User: The target is a dihydrofolate reductase region from Candidatus Gottesmanbacteria, possibly one domain of a larger protein.

Target sequence: MINVTLYMAISANGFIAKENDDVEWLSEQSWKSYQGMTRAIRCSVIGRKTYDLMPAEEFLDGCLYIVLTNQKGLKPKHASVVFVSTPQEAIKLAQEKNYSKILVAGGSTINHSFMEQKLIDEVYLDIEPTILGKGIPLFRPENFECKLELLGTKKLNANTIQLHYKVLR

Starting minibinder, 77 residues: DARRRLAGLSDEDLEKARKVIRRYKRAVDDYRERNGGDLDERDLRRFVSVALQRLRFLFPDGLAPRFDAEVFRELAQ

Folding the sequences together gives this model.
């Protein structure tokens, strides 16, 4: 059984980016925490937009990056990248390679794809000390509800708190 | 003025900043190549946003020059 963990930094009111996709407001401590979790899990799922933005230097050594996209014929820009078209394919690939966990690292469409199919077991949310009047939501605004159990909290800096939840089914 | 905002940085800090910008400039060029030379304004803003975030991480809070698209362009030269 593989554990699927969602990790996202969000505004205090639930956005992952400004409407223009601006993420400049996210803290360094959240970024470092995310990198630490990526190194610990070593298997990440990201969307095509996130993948496109990553310079080759940001792919961490020893980590598998599974890019979720329907586009065919893509040539990976880094040896650690594998393309799949569904969350189930991502999970199957991680299981075949003997990973015990997958880190789902957004964006909104990827988060939604995994949540909609009830594939997420745990959630980490870094709550940044910013309120955005408009933005890109953590999940797409669809009809779903899911209950959570608080597993822990941690201050990443003076103003940023990380919440750790188990997803209840 | 971007040049004025950057003038307060040491040569070492300026080179660190240029390294970050060159990394993202290469990412932009690679993306453009993969998409047949096309890069719309929205896509460019996404790259610039992440690059500026990474620049801010190089400096302690409150001590960084203000980084914006002008700074990105100045450092990309």
């Amino acid at each position: 059984m593989i554990n699927v963990t969602l990790y996202m930094a969000i505004s205090a009111n639930g956005f992952i980016a400004k409407e223009n996709d601006d993420v400049e407001w996210l803290s360094e401590q959240s970024w470092k925490s995310y990198q630490g979790m990526t190194r610990a899990i070593r298997c990440s799922v990201i969307g095509r937009k996130t993948y496109d933005l990553m310079p080759a230097e940001e792919f961490l050594d020893g980590c598998l990056y599974i890019v979720l996209t329907n586009q065919k014929g893509l040539k990976p820009k880094h040896a650690s990248v594998v393309f799949v078209s569904t969350p189930q394919e991502a999970i199957k690939l991680a299981q075949e390679k003997n990973y015990s966990k997958i880190l789902v690292a957004g964006g909104s469409t990827i988060n939604h794809s995994f949540m909609e199919q009830k594939l997420i077991d745990e959630v980490y949310l870094d709550i940044e000390p910013t309120i955005l009047g408009k933005g890109i939501p953590l999940f797409r605004p669809e009809n779903f509800e899911c209950k959570l159990e608080l597993l822990g909290t941690k201050k990443l800096n003076a103003n940023t708190i990380q919440l750790h939840y188990k997803v209840l089914r | 003025d971007a040049r004025r905002r950057l003038a307060g940085l040491s040569d070492e800090d300026l080179e660190k900043a240029r390294k970050v910008i060159r990394r993202y400039k290469r990412a932009v060029d690679d993306y453009r190549e993969r998409n047949g030379g096309d890069l719309d304004e929205r896509d460019l803003r996404r790259f610039v946003s992440v690059a500026l975030q990474r620049l801010r991480f190089l400096f302690p809070d409150g001590l960084a020059p203000r980084f914006d698209a002008e700074v990105f362009r100045e450092l990309a030269q």

What is the site like?

Model: It spans an acidic loop around the target's Asp21 to Glu24, a helix carrying Trp31, and the stretch from Arg48 to Glu58, where Leu53 and Pro55 offer nonpolar surface among charged residues. The binder faces it with helices 2 and 3. All structures and binding outcomes here are computed, not measured.

User: The first trial is R23Y+V50M. What happens?

Model: Predicted affinity is far lower. In the starting design, the binder's Arg23 lies against the target's Pro55 and Glu57, while Val50, on helix 3, grazes the target's Val23 and Leu53. The variant has no reliable pose, so its contacts are unknown. A rigid ring or a longer methionine might crowd the interface.

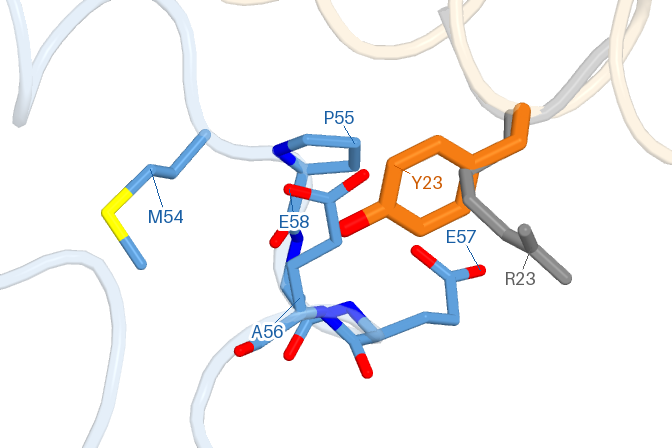
R23Y, with the variant laid onto the earlier design's pose near the target's Pro55 and Glu57; old side chains are gray, new ones orange and target residues blue. Here and below, any dashes link polar atoms that lie close in one sampled model; the text counts only contacts that most of the models share.

User: What about A27F+R54Q?

Model: The pair is predicted to impair binding severely. The binder's Ala27 sits against the target's Pro55, and Arg54 lies against the target's Trp31 while forming a salt bridge with Glu58. Phenylalanine adds bulk and glutamine removes the charge. Either could matter, but the variant cannot be placed with confidence.

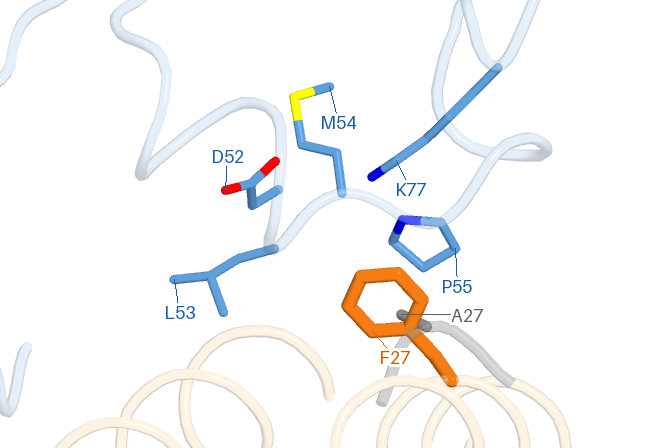
A27F near the target's Leu53 and Pro55.

User: And R46K+R56E?

Model: That gives a large predicted loss, with no dependable pose. The binder's Arg46 normally pairs with the target's Asp21, and Arg56 hydrogen-bonds to the target backbone at Glu24 and Leu26. Lysine keeps its charge, but glutamate cannot donate those bonds and may be repelled by the acidic loop. That makes R56E the likelier cause, though it is not isolated.

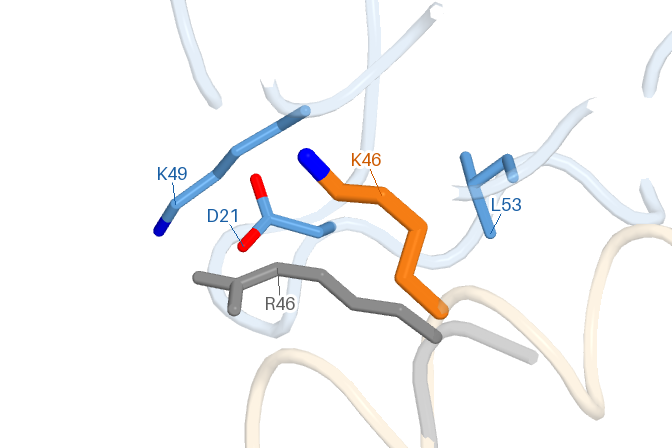
R46K with the target's Asp21, Lys49 and Leu53.

User: How does Y24H fare?

Model: It is predicted to improve binding and becomes the current lead. The binder's Tyr24, on helix 2, touches the target's Pro55 and hydrogen-bonds to Glu58. Histidine keeps the proline contact without that bond. The bond therefore seems dispensable, and the smaller ring may fit more comfortably.

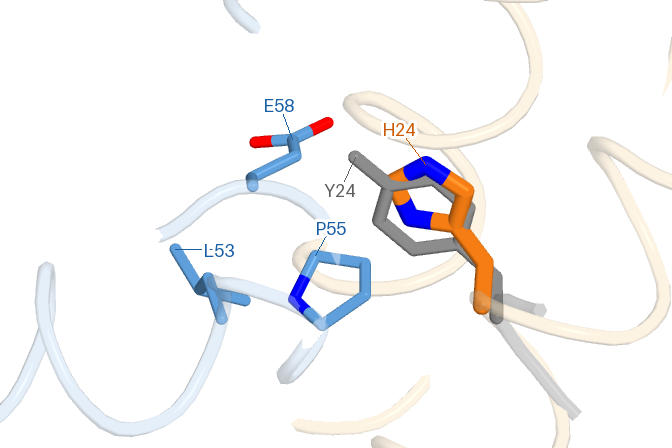
Y24H beside the target's Pro55 and Glu58.

User: What does Q53R+F67V do?

Model: Predicted affinity is about the same, so the current lead stays. The binder's Gln53 hydrogen-bonds to the target's Val23 backbone and touches Glu24, whereas arginine reaches the target's Leu26 and Trp31. The binder's Arg34 also loses a salt bridge to the target's Asp52 and gains a backbone bond to Lys75. These exchanges may cancel. Position 67, on helix 4, makes no lasting contact either way.

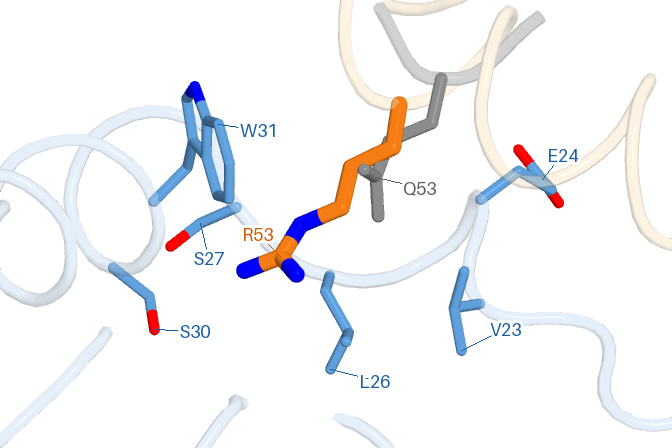
Q53R among the target's Val23, Glu24, Leu26 and Trp31.

User: What comes of D30N+D68K?

Model: The predicted effect is positive, and both mutations join the current lead. The binder's Asp30 only brushes the target's Lys77, Asn30 has no steady contact, and position 68 has none before or after. Contacts do not explain the gain. A more positive binder might suit this acidic site, but that is only an inference.

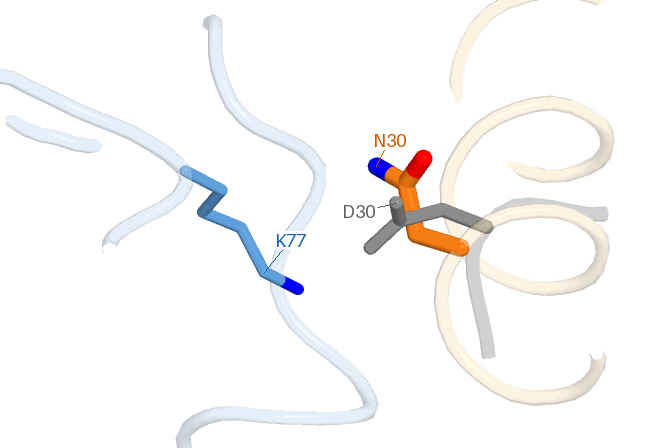
D30N near the target's Lys77.

User: And R42D+R54K?

Model: Together they are predicted to diminish binding sharply. The binder's Lys54 keeps the salt bridge to the target's Glu58, but loses Trp31 and comes near the like-charged Arg39. Position 42 trades a faint touch on the target's Glu19 for one on Asn20, and the binder's Tyr31 and Phe47 both leave the target's Asp52. Arginine's flat guanidinium group may suit tryptophan better than lysine's tip does, though adding an acid by the acidic loop could also hurt.

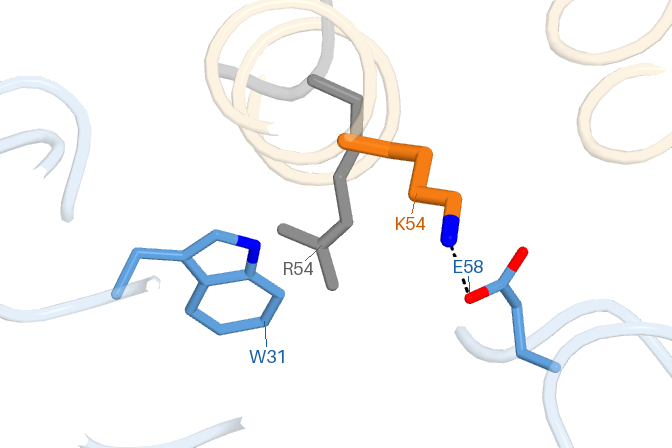
R54K with the target's Trp31 and Glu58.

User: How about R23A+R46A?

Model: This brings a predicted gain, and both are carried into the current lead. The binder's Ala23 still meets the target's Pro55 and Glu57. Ala46 gives up the salt bridge with the target's Asp21 and barely reaches that loop. Meanwhile, the binder's Ala27 regains the target's Pro55 and Arg34 settles against Leu74. Trimming long side chains may let the helices seat better, although neither mutation can be credited alone.

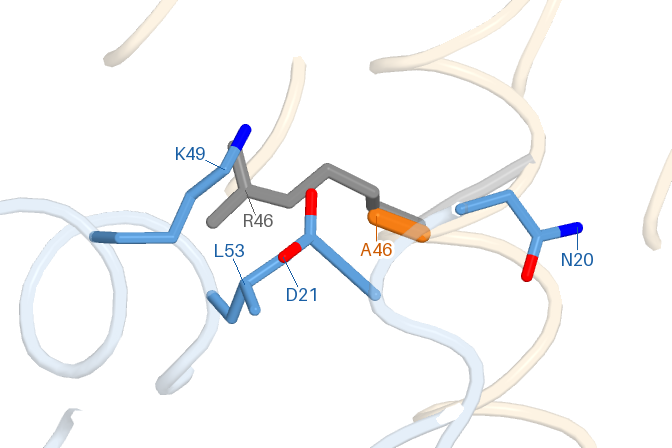
R46A near the target's Asn20, Asp21, Lys49 and Leu53.

User: What is the result of A27P?

Model: Predicted affinity is lower, so Ala27 stays. The new proline still touches the target's Pro55, but the binder's Ala23 loses that contact and Arg34 leaves the target's Leu74. Proline lacks the backbone NH that a helix relies on, so it may distort helix 2.

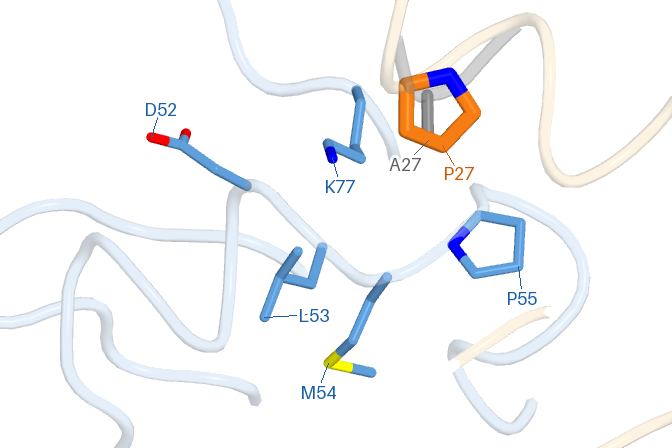
A27P facing the target's Pro55.

User: What about D43E+R56K?

Model: The predicted effect is neutral, and neither is kept. The binder's Lys56 bonds to the target backbone at Glu24 and Leu26 just as arginine does, suggesting that either positive donor serves. Nearby on helix 3, Asp43 only grazes the target's Lys49, and Glu43 makes no steady contact.

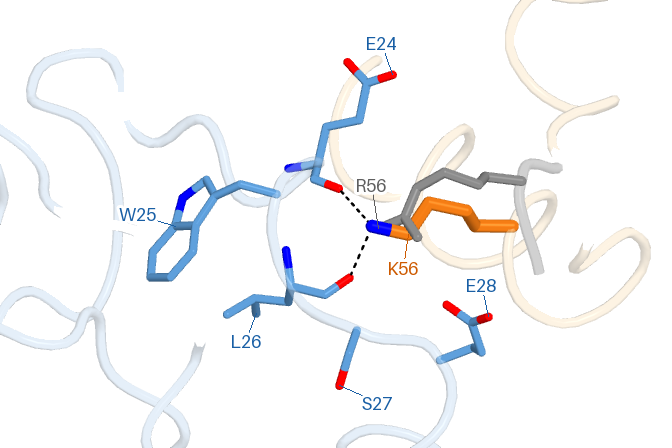
R56K beside the target's Glu24 and Leu26.

User: And R56K+F57H?

Model: Predicted binding is essentially unchanged, as is the current lead. The binder's Lys56 again holds the backbone bonds. Phe57 covers the target's Ser27, Glu28 and Trp31, while histidine retains only Glu28. The binder's Gln53 shifts its backbone bonding from the target's Val23 to Leu26 and Ser27, which may compensate.

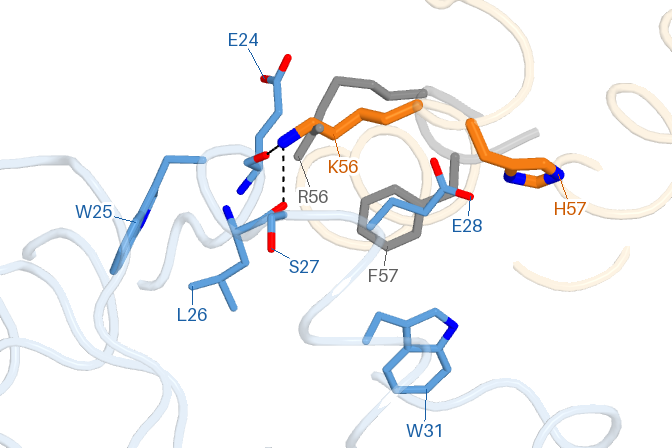
R56K+F57H along the target's Glu24, Leu26, Glu28 and Trp31.

User: What does Y31F do?

Model: It leaves predicted affinity about level and is not adopted. Either ring at this helix 2 position rests against the target's Asp52, so the tyrosine hydroxyl appears to add little.

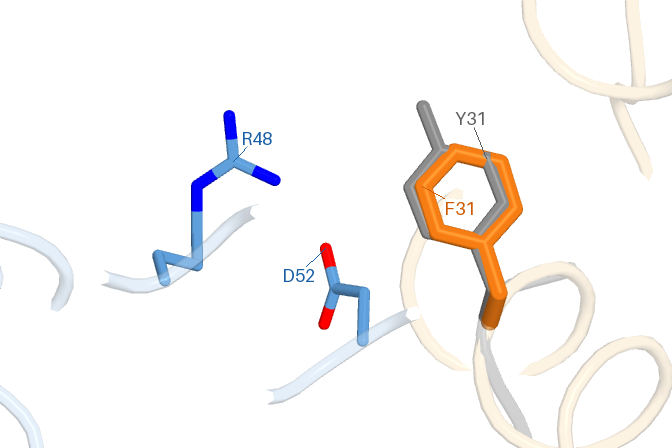
Y31F near the target's Arg48 and Asp52.

User: How does R54N+F57N turn out?

Model: The predicted effect is strongly negative. The binder's Asn54 hydrogen-bonds to the target's Trp31 and Glu58, replacing arginine's broad contact and salt bridge. Asn57 touches the target's Trp31 and bonds to Gln35, but loses Ser27 and Glu28. These new hydrogen bonds apparently cannot make up for the lost charge and surface coverage.

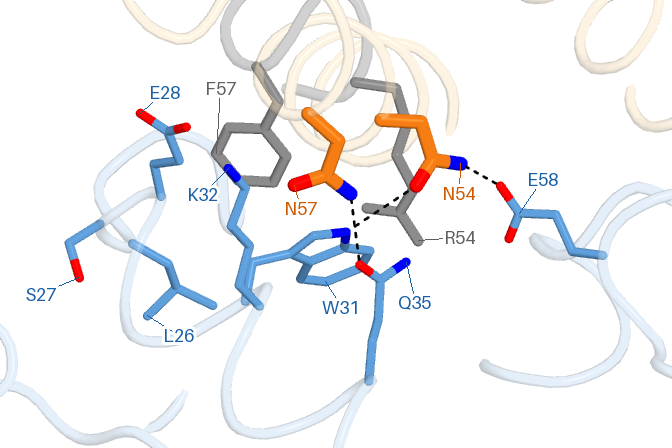
R54N+F57N around the target's Trp31, Gln35 and Glu58.

User: What happens with R56Y?

Model: It is predicted to impair binding, so Arg56 remains. The binder's Tyr56 has no stable contact, forfeiting the bonds to the target backbone at Glu24 and Leu26. Since lysine is tolerated, the position seems to need a flexible, positive side chain that can reach backbone carbonyls.

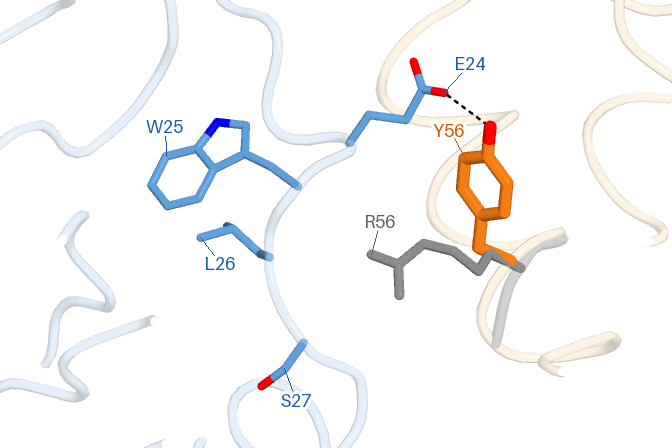
R56Y near the target's Glu24 and Leu26.

User: And R45L?

Model: There is no clear predicted gain or loss, and the current lead stands. Arginine and leucine at this helix 3 position both just skim the target's Asn20, probably too lightly for their chemistry to matter.

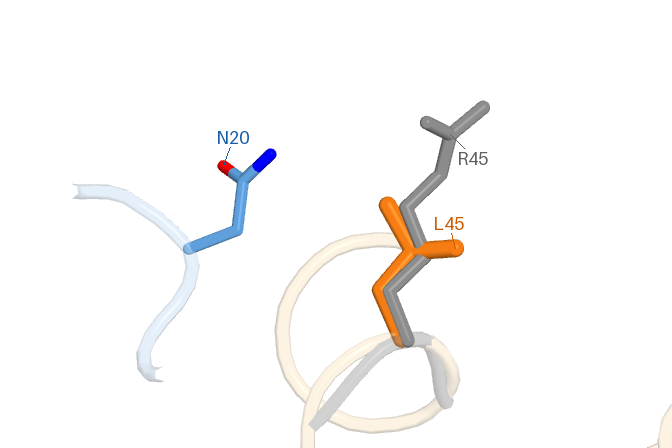
R45L near the target's Asn20.

User: What about R34K?

Model: Predicted affinity holds roughly steady, and the mutation is not kept. The binder's Arg34, on helix 2, forms a salt bridge with the target's Asp52, bonds to Gln71 and touches Leu74, but sits near the like-charged Arg48. Lysine only grazes the target's Arg48, Leu74 and Lys75. Reduced repulsion may offset the lost attractions.

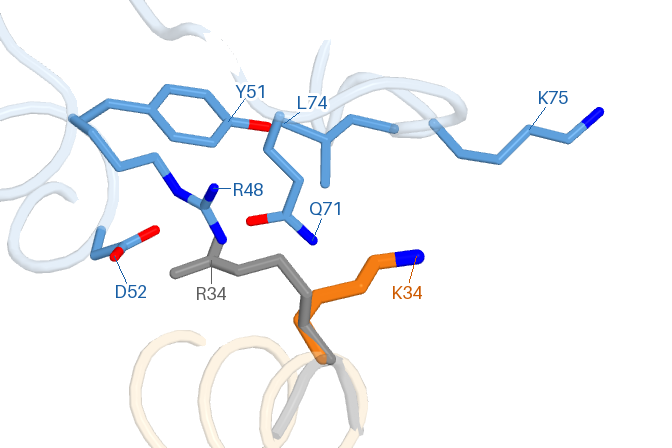
R34K among the target's Arg48, Asp52, Gln71 and Leu74.

User: Which design is best overall?

Model: The one carrying R23A+Y24H+D30N+R46A+D68K. Its predicted affinity is far higher than the starting design's, and its interface is modelled with confidence.

Final sequence: DARRRLAGLSDEDLEKARKVIRAHKRAVDNYRERNGGDLDERDLRAFVSVALQRLRFLFPDGLAPRFKAEVFRELAQ

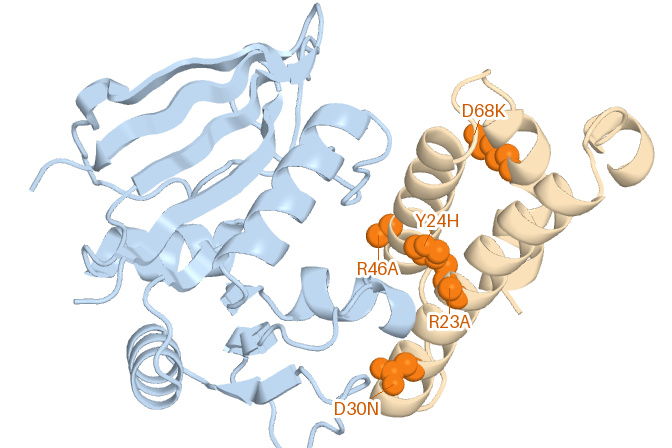
The final complex, with the target pale blue, the binder pale orange and the side chains that differ from the start as orange spheres.

User: So what does this target want from a binder?

Model: On helix 3, the predictions favor arginine at binder position 54, spanning the target's Trp31 and Glu58. Every replacement comes with a large predicted loss, though always alongside another mutation. Position 56 favors arginine or lysine for the target backbone at Glu24 and Leu26. The binder's Phe57 lies beside the target's Trp31, with histidine tolerated in the pairing tried. The binder's Ser49 and Gln53 also hold the acidic loop, and Phe47 covers the target's Asp52 and Leu53, although only Gln53 among these is varied.

On helix 2, the predictions favor compact residues around the target's Pro55: Ala23, His24 and Ala27. Either tyrosine or phenylalanine serves at binder position 31, and positions 34 and 45 tolerate the changes tried. Alanine at 46 and fewer acids at 30 and 68 accompany predicted gains, without individual credit.

The predictions argue against proline at binder position 27 and tyrosine at 56. Less certainly, because these changes come in pairs, they disfavor large rings at 23 or 27, methionine at 50, asparagine at 57, and acids at 42 or 56, next to the target's acidic loop.